Biochemist: The target is single-stranded DNA-binding protein 2, with this sequence: MYNKVIMIGRLTAKPEMVKTPTDKSVTRATVAVNRRFKGSNGEREADFINVVMWGRLAETLASYGTKGSLISIDGELRTRKYEKDGQTHYITEVLASSFQLLESRAQRAMRENNVSGDLSDLVLEEEELPF

The starting design is an 87-residue minibinder: SNYTPLDVEVLSSVAIEYLEDAIREAEKAGDREAVRILRFVLRDVREGRVTKRTVRRMMYLYLKYGGEDLITALGLAVLLYEHKAAQ

Co-folded model of the target and the binder:
């Protein structure tokens, strides 16, 4: 049995944490994930993926996430149902096991290796490298 | 992050696809600098050698050119780098 999701996208809104009646922290968020290929009009369509996370993970996202944050999510698909107006509705969402706020991580990598603030070496490389 | 070898293989394969698309678009635009940088990143991913320099190259392109077309490749480079750094 295997169920794995890895996705990269942007938060559609500021994530808000709430406490459940049993005093557990939960954060729900929606991640906009662009489709790989542009449509016939040259625009990318997006899928809006519901994500849920619990505990410390929920607290961390609520503390550091903002609308438009570039985020990776690792998790798995989960289904749940709810009743509304006498009808059963099914929701598929991602249960996150971890996330990263990618702009912060990438910016940190830049700082740690930028001794002079000069980035011109990024375009310089030997045409062939030994293995 | 705790990626399995299968996870790394999938992330790398997807990164390669996005990087190849980005190279084709940069070639169409005649942007030799972008093509050269993207080819370095592509080689690093293919050879399993994603480093901080790899991430810096992707971040440079993202900041310079802006656009959602580079975001996935940048994100995958960060994920691959963070996984390797944790080993």
């Amino acid at each position: 049995m295997y169920n794995k999701v890895i996705m990269i996208g942007r938060l559609t809104a500021k994530p808000e944490m709430v406490k459940t009646p049993t005093d557990k922290s939960v954060t729900r968020a929606t991640v906009a994930v662009n489709r790989r290929f542009k449509g016939s009009n040259g625009e990318r369509e997006a899928d809006f993926i519901n994500v849920v996370m619990w505990g410390r993970l929920a607290e961390t996202l609520a503390s550091y996430g903002t609308k438009g944050s570039l985020i990776s999510i690792d998790g798995e698909l989960r289904t749940r149902k709810y009743e509304k107006d006498g009808q059963t509705h099914y929701i598929t969402e991602v249960l996150a096991s971890s996330f990263q706020l990618l702009e912060s991580r990438a910016q940190r990598a830049m700082r740690e290796n930028n001794v002079s603030g000069d980035l011109s070496d990024l375009v310089l490389e030997e045409e062939e490298l030994p293995f | 992050s705790n990626y399995t070898p299968l996870d790394v293989e999938v992330l790398s394969s997807v990164a390669i696809e996005y990087l190849e698309d980005a190279i084709r678009e940069a070639e169409k635009a005649g942007d030799r600098e972008a093509v050269r940088i993207l080819r370095f990143v592509l080689r690093d991913v293919r050879e399993g050698r994603v480093t901080k320099r790899t991430v810096r190259r992707m971040m440079y392109l993202y900041l310079k050119y802006g656009g959602e077309d580079l975001i996935t490749a940048l994100g995958l480079a960060v994920l691959l780098y963070e996984h390797k750094a944790a080993q």

What is the site like?

Structural biologist: It spans strands bearing both hydrophobic and charged side chains, nearby arginine-containing loops, and the target's C-terminal helices and tail. Every structure and outcome here is computed, and none has been measured experimentally.

Biochemist: What happens when the binder's Leu74 changes to Asp?

Structural biologist: That is predicted to be severely damaging. Leu74, on helix 4, only grazes the target's Ala106, yet the Asp variant cannot be placed reliably. A charge may be costly in these largely nonpolar surroundings.

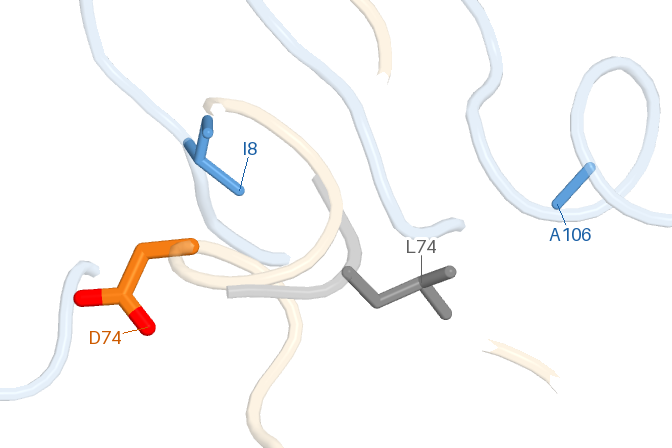
Leu74 to Asp, laid onto the earlier pose, with the old side chain gray, the new one orange, and target Ile8 and Ala106 blue. Only one of the repeated predictions is pictured each time, with dashes for its possible hydrogen bonds; the text goes by what most predictions agree on, which may be fewer bonds.

Biochemist: And Leu11 to Phe, on helix 1?

Structural biologist: The change is predicted to be neutral, so the start remains the incumbent. Either side chain rests against the target's Ile6, and the ring apparently adds little.

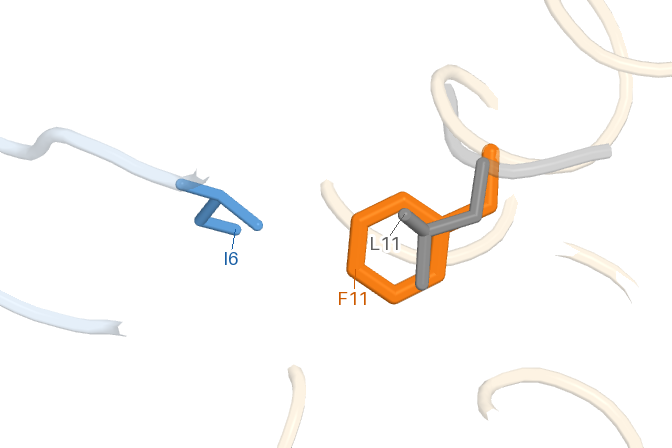
Leu11 to Phe beside target Ile6.

Biochemist: What about Leu76 to Tyr, on helix 4?

Structural biologist: It is predicted to be strongly deleterious. Both residues meet the target's Ile8, but the binder shifts: its Leu11 leaves target Ile6, and its Tyr18 and Asp21 trade target Arg36 for Arg44. Tyrosine is probably too bulky here.

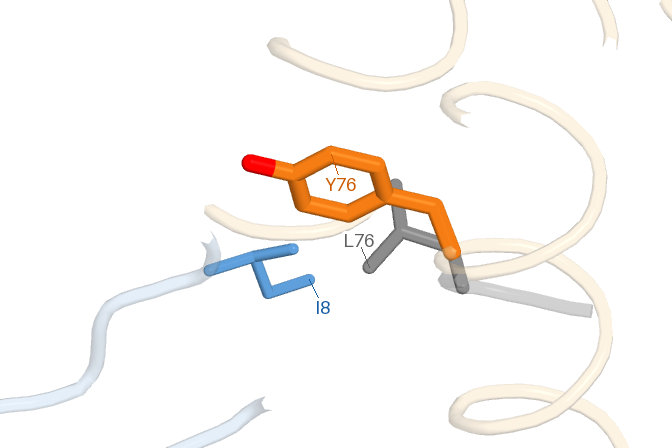
Leu76 to Tyr beside target Ile8.

Biochemist: How does Arg43 to Gly, on helix 2, fare?

Structural biologist: This variant is predicted to be advantageous and becomes the incumbent. A salt bridge to the target's Glu125 disappears, and glycine finds no lasting partner. The pose shifts, bringing binder Tyr62 and Leu63 against target Arg111 and Gln107, respectively, while other helix 2 contacts lapse. The benefit may come from that repositioning.

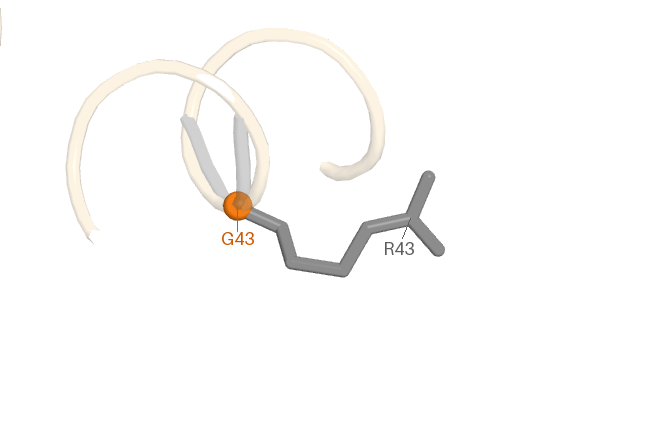
Arg43 to Gly, with the old binder laid onto the new pose and no target residue near enough to draw.

Biochemist: What does Glu17 to Lys do on helix 1?

Structural biologist: Lysine is predicted to be highly damaging. It still lies against the target's Arg36 but cannot form glutamate's salt bridge, and the two positive charges probably repel.

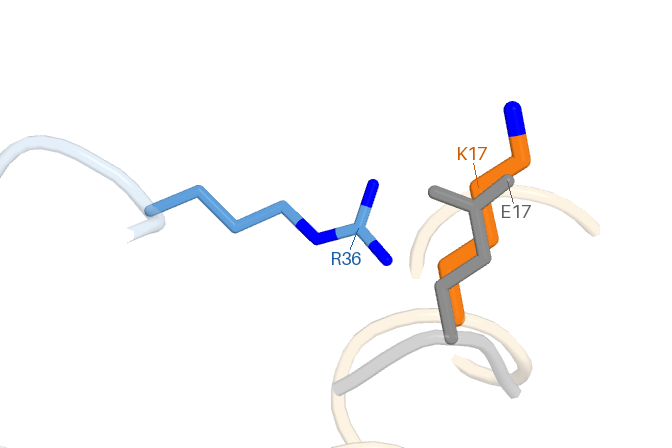
Glu17 to Lys beside target Arg36.

Biochemist: And Met59 to Arg, on helix 3?

Structural biologist: That is predicted to be strongly deleterious. Methionine nestles against the target's Gln107 and Val123, whereas arginine hydrogen-bonds to the backbone of target Leu102. That bond may not repay the lost packing and the cost of accommodating a charge.

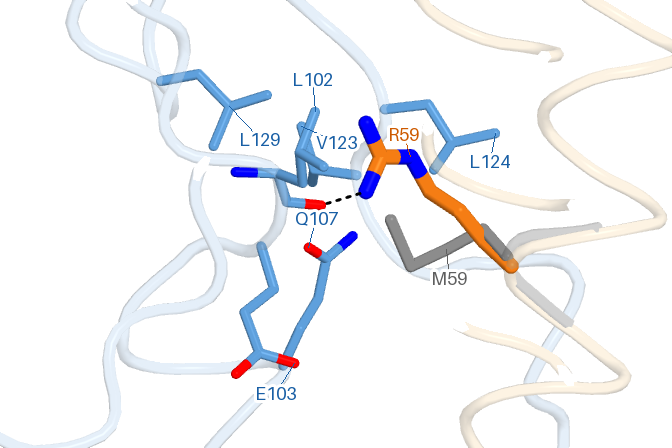
Met59 to Arg among target Leu102, Glu103, Gln107, Val123, Leu124 and Leu129.

Biochemist: What about Asp7 to Glu, on helix 1?

Structural biologist: The change is predicted to be beneficial and joins Gly43 in the incumbent. Glutamate keeps the hydrogen bond to the target's Tyr2 and adds packing against both Tyr2 and Lys4. Its extra methylene plausibly supplies the reach.

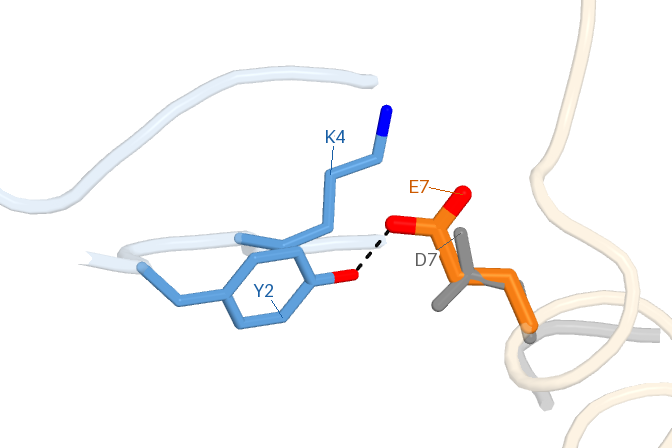
Asp7 to Glu with target Tyr2 and Lys4.

Biochemist: Suppose Met59 to Arg comes with Tyr81 to Ile, on helix 4?

Structural biologist: Together they are predicted to be severely damaging. Position 59 exchanges contacts with target Gln107 and Leu124 for the Leu102 backbone bond, while position 81 loses target Phe131. Arg59 is the suspect, given its earlier result, but the effect of Ile81 is not isolated.

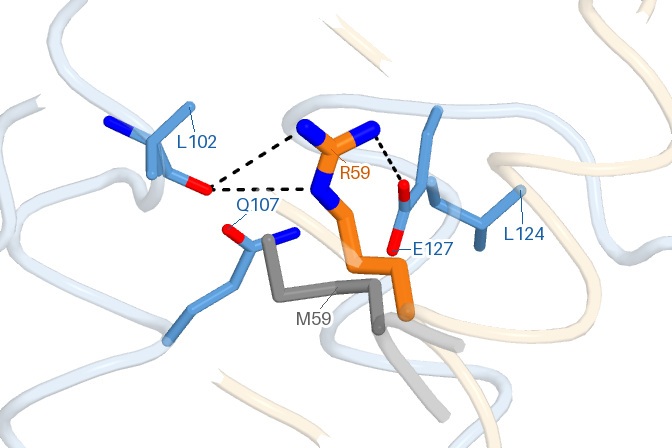
Met59 to Arg in the paired variant, with target Leu102, Gln107, Leu124 and Glu127.

Biochemist: How about Ile71 to Tyr, on helix 4?

Structural biologist: It is predicted to be highly deleterious. Tyrosine keeps contact with the target's Leu70 and even hydrogen-bonds to its backbone, but the binder loses packing elsewhere with target Glu103, Leu129 and Phe131. The large ring may keep the surfaces from settling together.

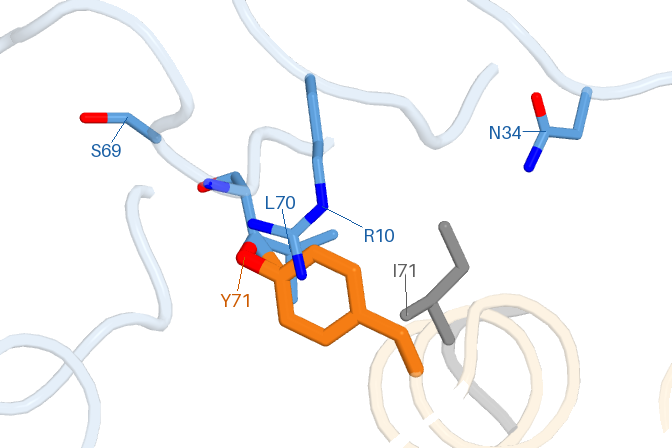
Ile71 to Tyr with target Arg10, Asn34, Ser69 and Leu70.

Biochemist: And Glu17 to Tyr?

Structural biologist: This one is predicted to be damaging, though less so than lysine. Tyrosine stays against the target's Arg36, with a hydrogen bond replacing the salt bridge. Those contacts alone do not establish why it fares worse.

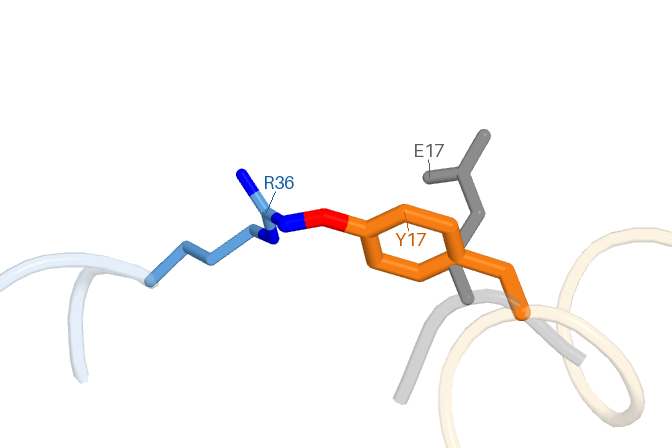
Glu17 to Tyr beside target Arg36.

Biochemist: What happens with Leu74 to Tyr?

Structural biologist: It is predicted to be tolerated, without displacing the incumbent. Leucine now just brushes the target's Leu70, whereas tyrosine lies against Leu70 and Leu102 and hydrogen-bonds to the latter's backbone. However, binder Tyr62 and Glu68 lose their polar links to target Arg10, perhaps cancelling the gain.

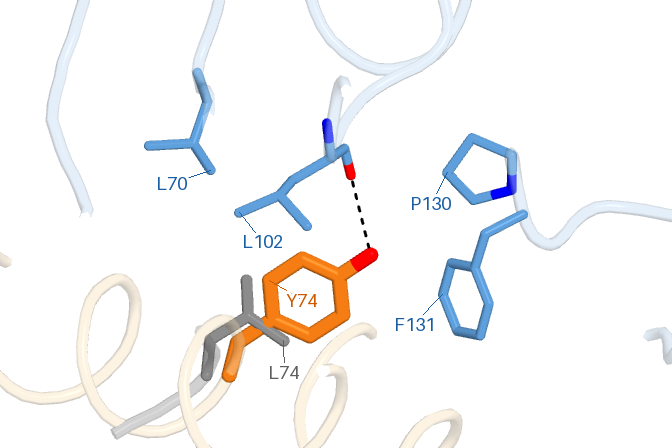
Leu74 to Tyr with target Leu70, Leu102, Pro130 and Phe131.

Biochemist: What about Glu17 to Phe together with Leu76 to Thr?

Structural biologist: The pair is predicted to be neutral and is not carried forward. Phe17 still touches the target's Arg36, although the salt bridges from binder positions 17 and 21 vanish. Thr76 scarcely reaches target Ile8. Shrinking position 76 seems easier to accommodate than enlarging it, though the changes could mask each other.

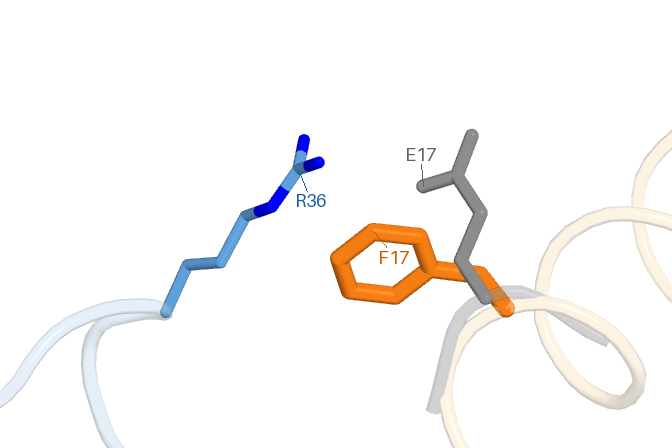
Glu17 to Phe in the paired variant, beside target Arg36.

Biochemist: And Glu68 to Arg, on helix 4?

Structural biologist: This reversal is predicted to be severely deleterious. A salt bridge with the target's Arg10 gives way to two adjacent positive charges. The pose shifts and contacts with target Glu126, Leu129 and Phe131 are lost, plausibly because of that repulsion.

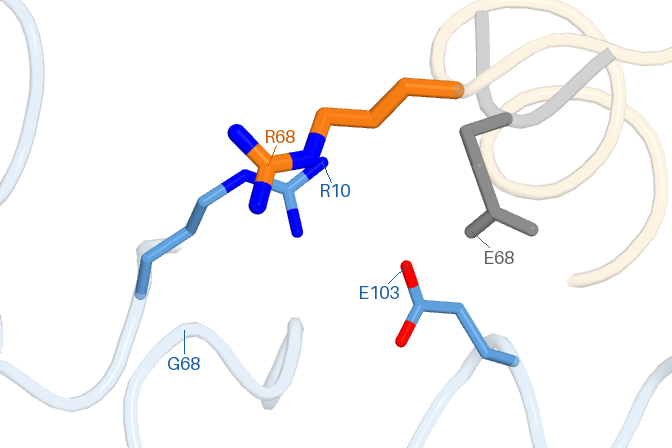
Glu68 to Arg, with the old binder laid onto the new pose, near target Arg10, Gly68 and Glu103.

Biochemist: How does Glu17 to Ile compare with the incumbent?

Structural biologist: Isoleucine is predicted to be neutral, so Glu17 stays. Contact with the target's Arg36 persists without the salt bridge, suggesting that this bridge is dispensable.

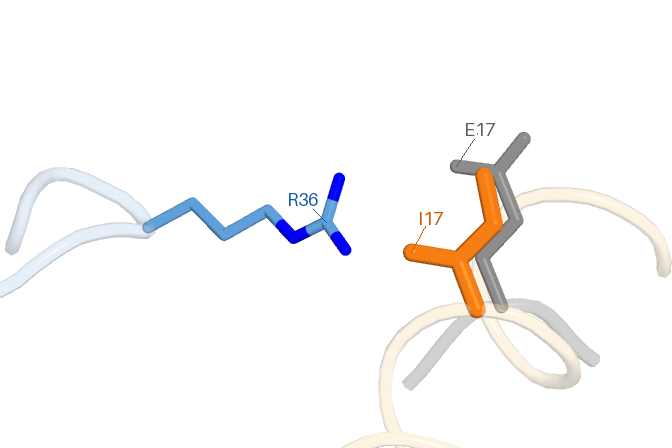
Glu17 to Ile beside target Arg36.

Biochemist: And Glu17 to Gly?

Structural biologist: Glycine is predicted to be tolerated, leaving the incumbent unchanged. The side-chain contacts go, and the backbone hydrogen-bonds to the target's Arg36 instead. Lysine's penalty therefore probably reflects its added positive charge, while tyrosine's remains unexplained.

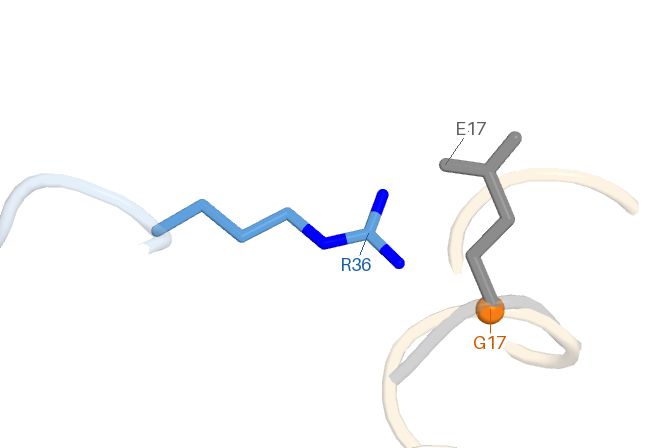
Glu17 to Gly beside target Arg36.

Biochemist: What about Ile71 to Ala with Leu74 to Tyr?

Structural biologist: The combination is predicted to be advantageous and becomes the incumbent. Ala71 preserves contact with the target's Leu70, while Tyr74 again engages target Leu70 and Leu102, including the backbone hydrogen bond. This time the links to target Arg10 survive. Since Tyr74 alone is neutral, alanine may make room for it, but Ala71 is never assessed alone and could help independently.

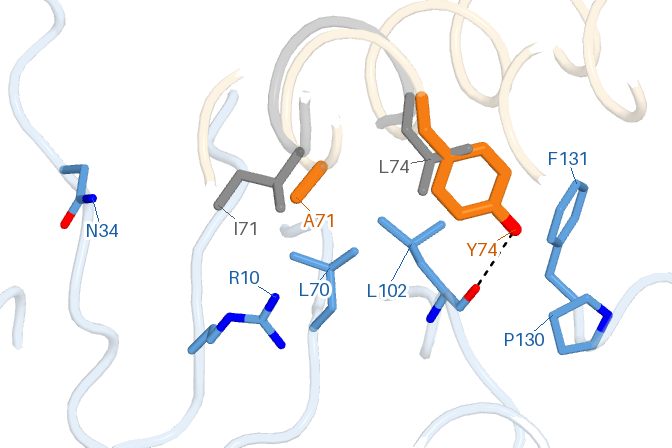
Ile71 to Ala and Leu74 to Tyr with target Arg10, Asn34, Leu70, Leu102, Pro130 and Phe131.

Biochemist: Which design comes out best overall?

Structural biologist: The one combining Asp7 to Glu, Arg43 to Gly, Ile71 to Ala and Leu74 to Tyr. It is predicted to be far better than the start, with a confidently modelled interface. Its sequence is: SNYTPLEVEVLSSVAIEYLEDAIREAEKAGDREAVRILRFVLGDVREGRVTKRTVRRMMYLYLKYGGEDLATAYGLAVLLYEHKAAQ

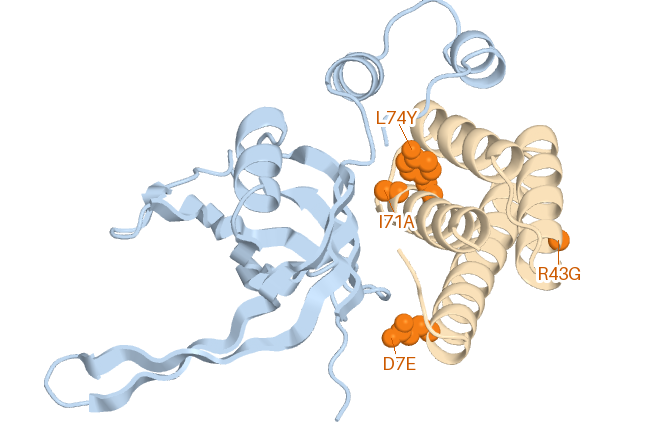
The final complex, with the target pale blue, the binder pale orange, and side chains that differ from the start as orange spheres.

Biochemist: So what does this target want from a binder?

Structural biologist: The predictions favor a closely fitted hydrophobic center bordered by acidic residues. On helix 4, that means a small residue at 71 paired with tyrosine at 74 against target Leu70 and Leu102, and a modestly sized side chain such as Leu76 against target Ile8. Leucine or phenylalanine at binder position 11 covers target Ile6. The binder's nonpolar Val55, Met59 and Val78 meet the target's tail around Leu129 and Phe131, though neither valine is varied.

Around that center, they favor binder Glu7 reaching target Tyr2 and Lys4, and binder Glu68 pairing with target Arg10. The binder's Asp21 and Asp69 also form modelled salt bridges, with target Arg36 and Arg44. Glycine is preferred over arginine at binder position 43, apparently through the overall pose, while position 17 accepts glutamate, isoleucine or glycine.

The predictions disfavor positive charge at binder positions 17, 59 and 68, aspartate at 74, and tyrosine at 71, 76 and, less severely, 17. A new hydrogen bond is no assurance of a better predicted interface when the surrounding fit suffers.